Client: The target is a 4-oxalocrotonate tautomerase-like domain-containing protein from Actinomycetes.

Target sequence: MVSVVATTDLPLERVDIPQFVDRLGEAARIGLGLPPGLRSVYLVPLTKEYTTAKDGFEATIVLYSAPGKTLEQKRAAIADLNSVVQSYDWGGDAKVVVIIKEHEPENVGVNGVLRWDTLNQPSE

Starting minibinder: SVSLPRAEQEIALDWAIAAGLVTDAGYGAGDIYDVEFLFMKFSAKYPDIAATIHRMTSAEYDRLLRRLHELYLERRRREQQ

Consultant: None of these binders has been made or assayed, so every structure and every effect on binding is a prediction.

Client: What does tyrosine in place of the binder's Phe37 do?

Consultant: The mutant ranks about level with the starting design, which remains the incumbent, the design to beat. Phe37 has no steady contact with the target, and tyrosine only grazes the target's Arg115. The backbone of binder Met56 also gains a hydrogen bond to target Arg29, with no evident benefit.

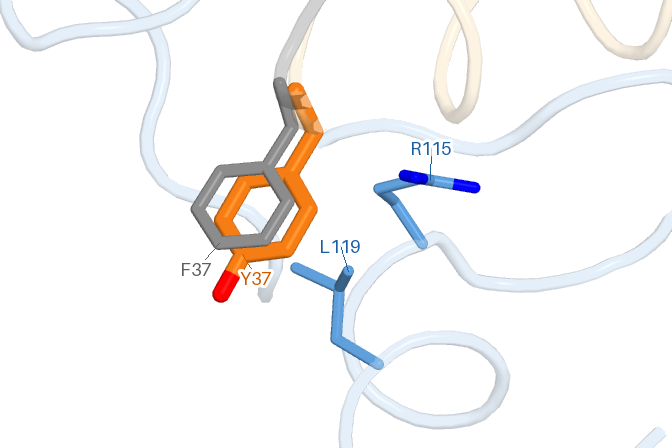
Tyrosine in place of Phe37 near target Arg115 and Leu119, with the old side chain gray, the new one orange and target residues blue. Here and below, any dashes link polar atoms that lie close in one sampled model; the text follows the consensus of the predictions, so the two can differ.

Client: And leucine in place of the binder's Glu36?

Consultant: That is predicted to diminish binding. Glu36 forms a salt bridge with the target's Lys69, hydrogen-bonds to its Met1 backbone and rests against its Leu34. Leucine's side chain can make neither polar interaction, which may be why the mutant has no reliably predicted placement on the target.

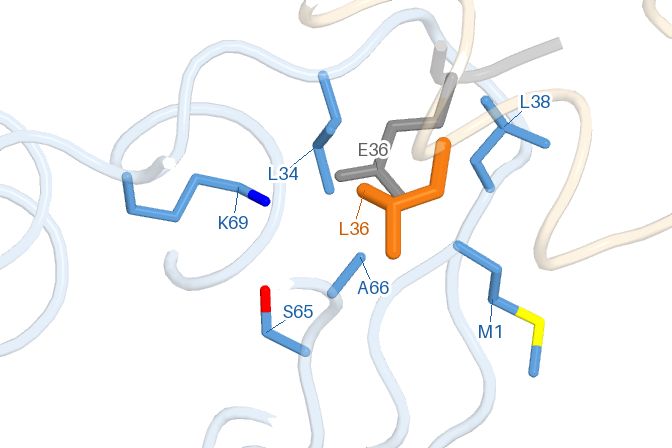
Leucine in place of Glu36, with target Met1, Leu34 and Lys69 among the residues shown.

Client: How about tyrosine in place of the binder's Leu38?

Consultant: It ranks lower. This leucine has no consistent partner on the target, and the mutant's bound arrangement is uncertain, so the contacts do not explain the drop.

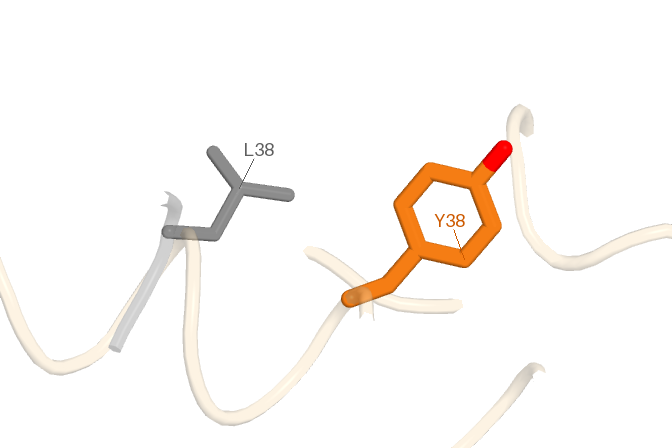
Tyrosine in place of binder Leu38, overlaid on the earlier design's pose.

Client: Suppose the binder has tyrosine in place of Ile53 and tryptophan in place of His54.

Consultant: The pair is expected to hurt. Ile53 only brushes target Pro35 and Pro36, but His54 lies against target Ile30 and Gly33, hydrogen-bonds to the Ile30 backbone, and uses its own backbone to bond with target Arg29. No dependable complex emerges for the mutant. The larger side chains may crowd this patch, though neither can be singled out.

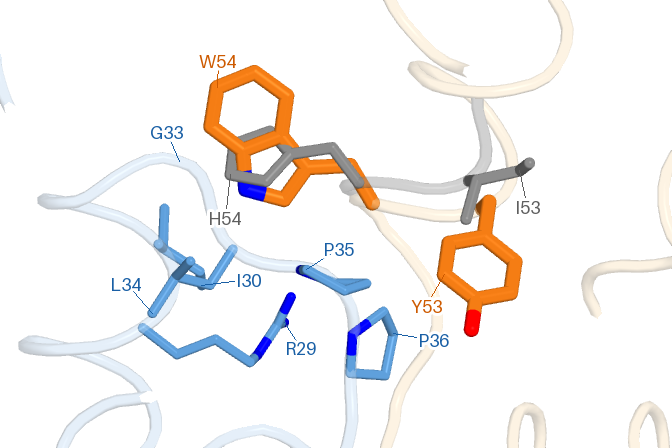
Tyrosine in place of Ile53 and tryptophan in place of His54, near target Arg29, Ile30, Gly33 and Pro35.

Client: What about tryptophan in place of the binder's Glu36?

Consultant: This mutant ranks below the incumbent, and where it would sit is unclear. Like leucine, tryptophan removes the carboxylate that pairs with target Lys69, and extra hydrophobic surface apparently does not compensate.

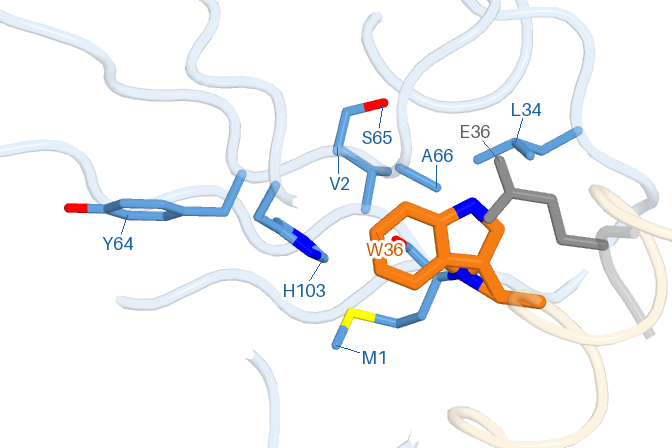
Tryptophan in place of Glu36, near target Met1, Leu34, Ser65 and Ala66.

Client: Take proline in place of Asp34 with leucine in place of Phe39, both in the binder's second helix.

Consultant: Together they are predicted to diminish binding. Asp34 makes a salt bridge with target Arg115, while Phe39 leans on target Pro35. The mutant has no trustworthy bound structure. Proline removes the charge and leucine removes the aromatic face, so either could be responsible.

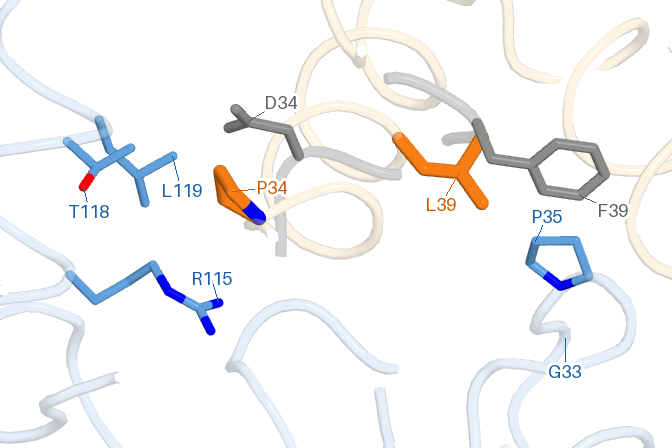
Proline in place of Asp34 and leucine in place of Phe39, with target Pro35, Arg115 and Leu119.

Client: What happens with proline in place of the binder's Ile32?

Consultant: It is predicted to boost binding greatly, and this mutant becomes the incumbent. Proline touches target Met1, as isoleucine does. Elsewhere, the backbone of binder Tyr33 gains a hydrogen bond to target Arg115, while binder Trp15 loses contact with target Pro35. Position 32 lies at the start of the second helix, where proline's restricted backbone often fits well. It may steady the helix that presents Tyr33, Asp34 and Glu36 to the target.

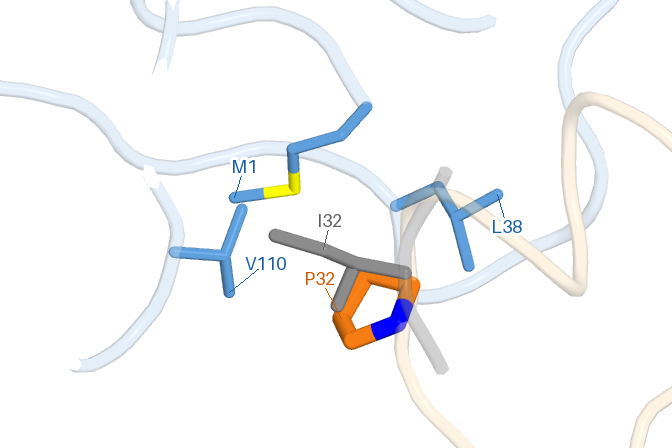
Proline in place of Ile32, with target Met1, Leu38 and Val110.

Client: With Pro32 carried forward, what of glutamate in place of the binder's Ile53 and alanine in place of its Tyr61?

Consultant: That mutant ranks far lower. In the incumbent, Ile53 skims target Pro35 and Pro36, and Tyr61, in the fourth helix, rests on Pro36. The new contacts cannot be assigned with confidence. Putting a charge beside these nonpolar rings could be costly, as could removing the aromatic cover, but the two effects are not separated.

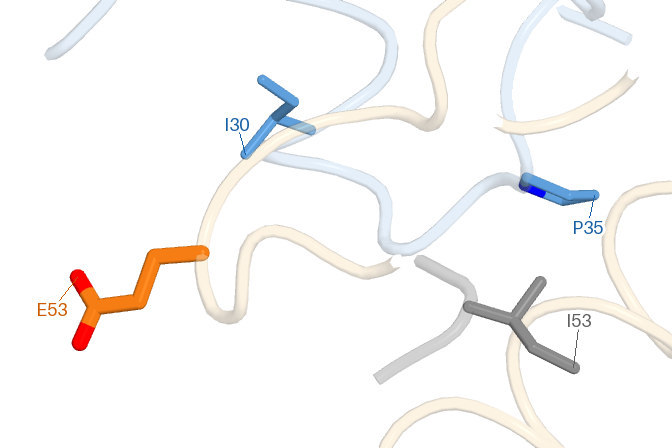
Glutamate in place of Ile53, overlaid on the earlier pose near target Ile30 and Pro35.

Client: And alanine in place of the binder's Asp31, along with tyrosine in place of its Phe37?

Consultant: This is expected to help a great deal, and both substitutions join Pro32 in the new incumbent. Phe37 by now touches target Leu119; tyrosine keeps that contact and extends to target Ala66, Pro67 and Pro105. Loop position 31 stays peripheral, with aspartate grazing target Val110 and Arg115, and alanine only Arg115.

Other contacts shift too. Binder Trp15 returns to target Pro35, and binder Pro32 forms a backbone-to-backbone hydrogen bond with target Met1. Binder Tyr33 gives up packing against target Met1, His103 and Val110 but gains a hydrogen bond to the His103 backbone. Tyr37 alone makes little difference in the starting design, so the gain could come from Ala31, from Tyr37 once Pro32 is present, or from the combination.

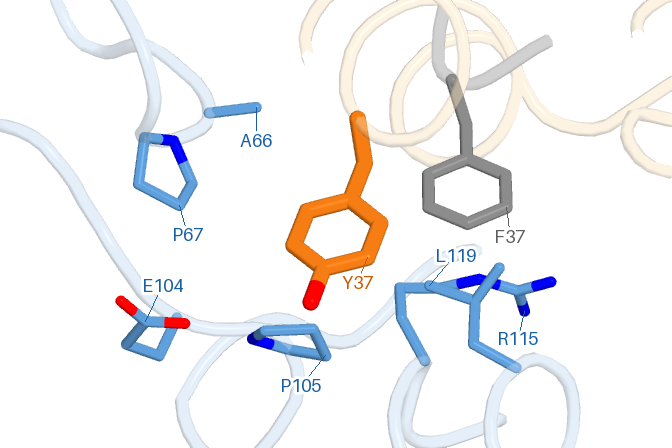
Tyrosine in place of Phe37, with target Ala66, Pro67, Pro105 and Leu119.

Client: How does the binder fare with phenylalanine in place of Tyr33 and valine in place of its Leu38?

Consultant: It ranks much lower. Tyr33 nestles among target Ala66, Pro105, Val108, Arg115 and Leu119. Phenylalanine lacks the hydroxyl, loses the hydrogen bond to target His103 and settles against target Met1, His103, Val108, Val110 and Arg115. Valine loses the leucine's contact with target Leu119.

Binder Asp34 also leaves Leu119, binder Trp15 leaves target Pro35, and binder Pro32 loses its hydrogen bond. The hydroxyl may help align the whole helix, but valine, a poorer helix former than leucine, could share the blame.

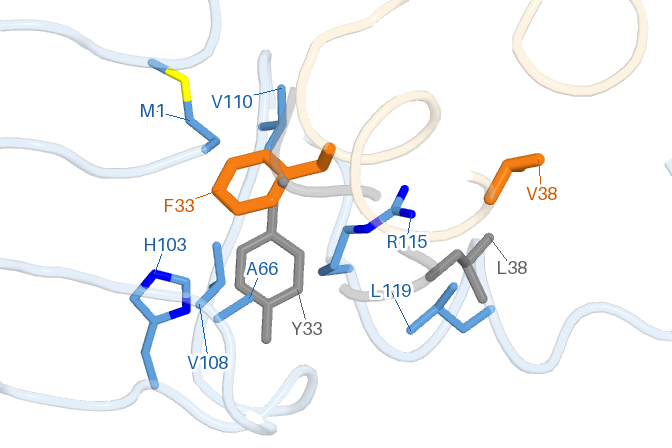
Phenylalanine in place of Tyr33 and valine in place of binder Leu38, with target His103, Val108, Arg115 and Leu119.

Client: What does leucine in place of Glu36 do in this incumbent?

Consultant: It is predicted to diminish binding sharply. Here Glu36 hydrogen-bonds to the target's Ser65 and to its Met1 and Ala66 backbones, pairs with its Lys69, and lies against its Leu34 and Leu38. With leucine, no convincing bound arrangement appears. The site has hydrophobic walls, but it seems to need a carboxylate to satisfy its polar groups.

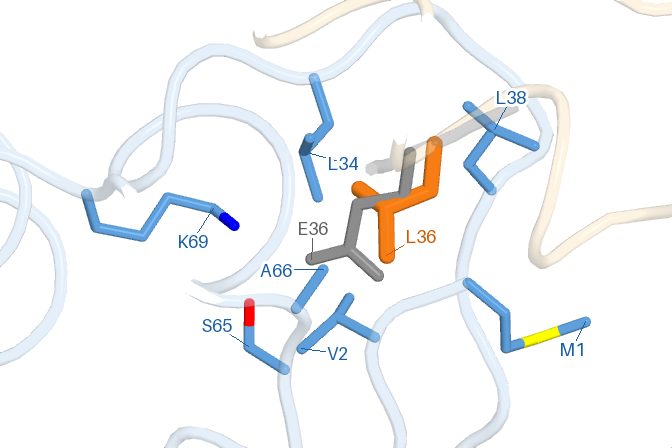
Leucine in place of Glu36, with target Met1, Ser65, Ala66 and Lys69.

Client: Consider leucine in place of the binder's Met40 and serine in place of its Thr57.

Consultant: These are expected to hurt. Met40 lies along target Gly68 and Lys69; leucine keeps Lys69 but exchanges Gly68 for target Leu34 and Ala66. At loop position 57, threonine and serine alike just reach target Pro36. Flexible methionine may follow the target's loop better than branched leucine, but the contacts do not settle which substitution matters.

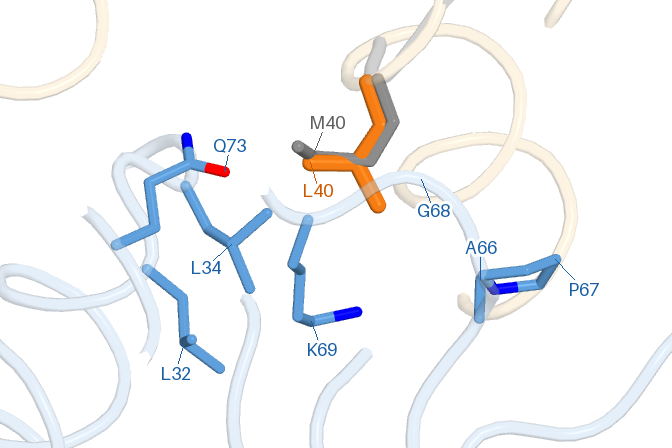
Leucine in place of Met40, with target Leu34, Ala66, Gly68 and Lys69.

Client: What about lysine in place of the binder's Glu36?

Consultant: The mutant ranks far below the incumbent and has no well-defined position on the target. A positive side chain replaces the negative partner of target Lys69, probably turning attraction into repulsion. Lysine also cannot accept hydrogen bonds as glutamate does.

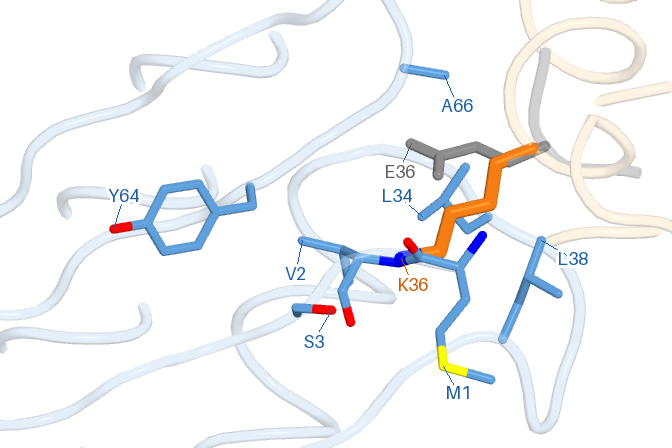
Lysine in place of Glu36, overlaid on the earlier pose near target Met1, Leu34 and Ala66.

Client: And isoleucine in place of the binder's Thr57?

Consultant: It is expected to hurt badly. Thr57 makes only glancing contact with target Pro36, and the mutant's placement is uncertain, so the interface offers no explanation. A small hydroxyl-bearing residue might support the binder's own loop, but that is conjecture.

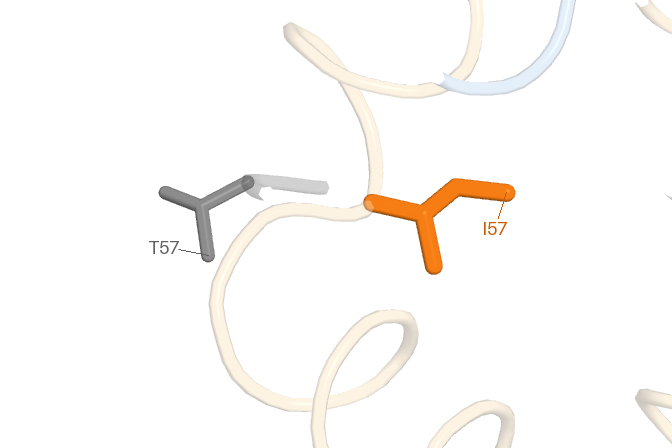
Isoleucine in place of Thr57, overlaid on the earlier design's pose.

Client: Suppose the binder takes valine in place of Glu36 and tryptophan in place of Thr57.

Consultant: The combination is predicted to diminish binding severely, and yields no reliable complex. Valine cannot reproduce glutamate's polar bonds to target Met1, Ser65, Ala66 and Lys69, while tryptophan adds bulk to a loop position that hardly meets the target. Both positions are sensitive to other single substitutions, so either may contribute.

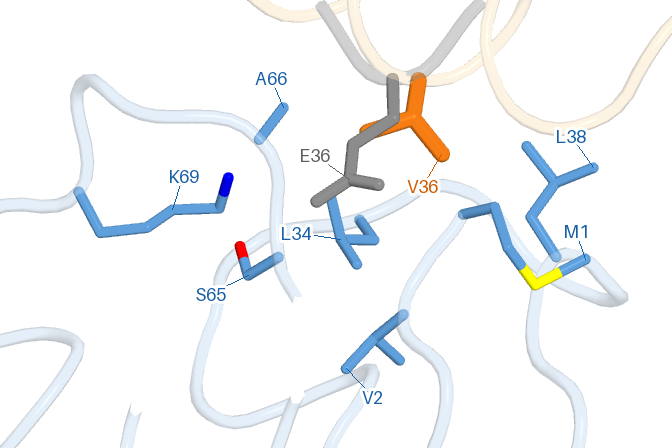
Valine in place of Glu36, with target Met1, Leu34, Ser65 and Lys69.

Client: What of leucine in place of the binder's Pro32, with tryptophan in place of its Glu36?

Consultant: That ranks much lower too. The incumbent holds target Met1 through both positions, whereas the mutant's contacts are too uncertain to describe. Tryptophan at 36 is already unfavorable alone in the starting design. Losing proline's rigidity may add to the cost, though this pair cannot show it.

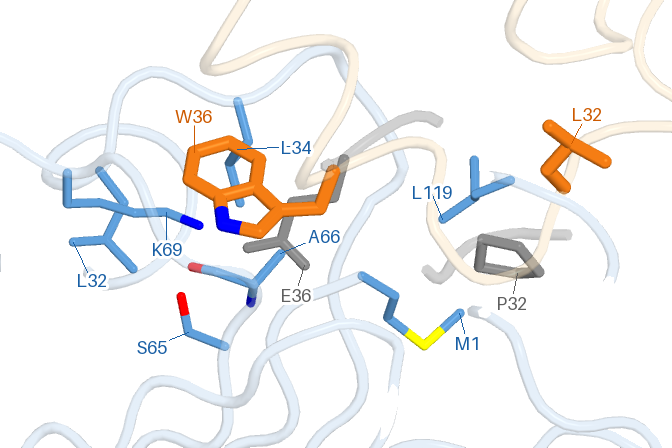
Leucine in place of Pro32 and tryptophan in place of Glu36, overlaid on the earlier pose near target Met1, Ser65 and Lys69.

Client: And leucine in place of the binder's Phe39, on its own?

Consultant: It is expected to hurt a great deal. Phe39 sits against target Pro35, and with leucine the binder has no clear predicted seat. Aromatic faces pair well with proline rings, so a smaller aliphatic side chain may be inadequate even though it is hydrophobic.

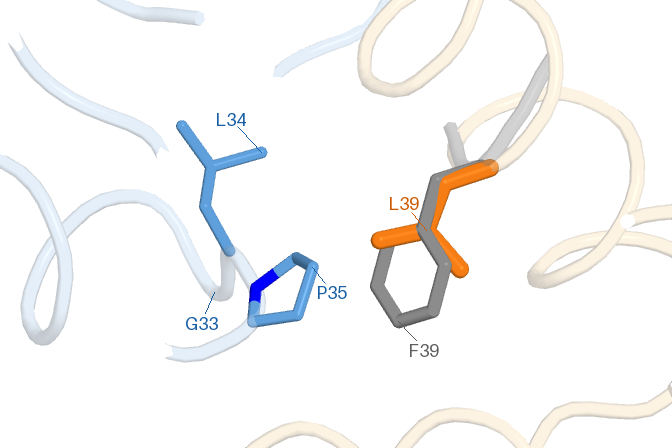
Leucine in place of Phe39, with target Gly33, Leu34 and Pro35.

Client: Which design ranks highest overall?

Consultant: The one with alanine in place of Asp31, proline in place of Ile32 and tyrosine in place of Phe37. It ranks far higher than the start, and its interface is predicted with confidence.

Its sequence: SVSLPRAEQEIALDWAIAAGLVTDAGYGAGAPYDVEYLFMKFSAKYPDIAATIHRMTSAEYDRLLRRLHELYLERRRREQQ

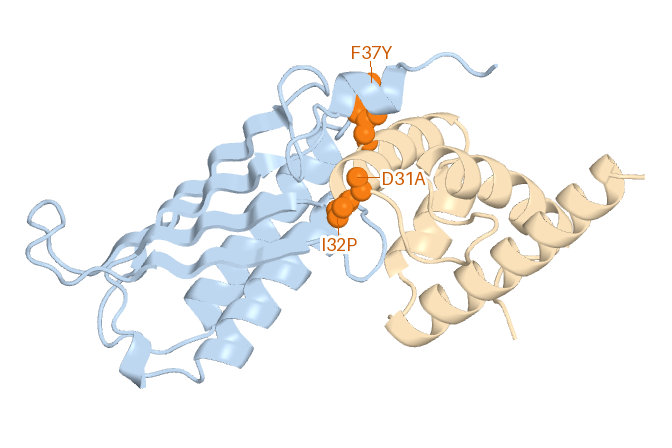
The whole complex, with the target pale blue, the binder pale orange and the substituted Ala31, Pro32 and Tyr37 side chains as orange spheres.

Client: So what does this target want from a binder?

Consultant: The predictions favor an interface built on the binder's second helix, with glutamate at 36 meeting target Met1, Ser65, Ala66 and Lys69. Single substitutions also support proline at 32, beside target Met1, and phenylalanine at 39, against target Pro35.

With less direct evidence, they favor binder Tyr33 bonding to the target's His103 backbone, Asp34 pairing with target Arg115, and Met40 lying along target Gly68 and Lys69. Tyrosine at 37, reaching target Pro67 and Pro105, is favored in company with Ala31 and Pro32. Beyond that helix, binder Trp15, Ile53 and Tyr61 give nonpolar cover to the target's Pro35 and Pro36 patch, while binder His54 meets target Arg29 and Ile30.

The predictions argue against hydrophobic or positive residues at binder position 36, and against trading the ring at 39 for leucine. They also disfavor tyrosine at 38 and isoleucine at 57, so a binder position with little target contact is not necessarily free to change.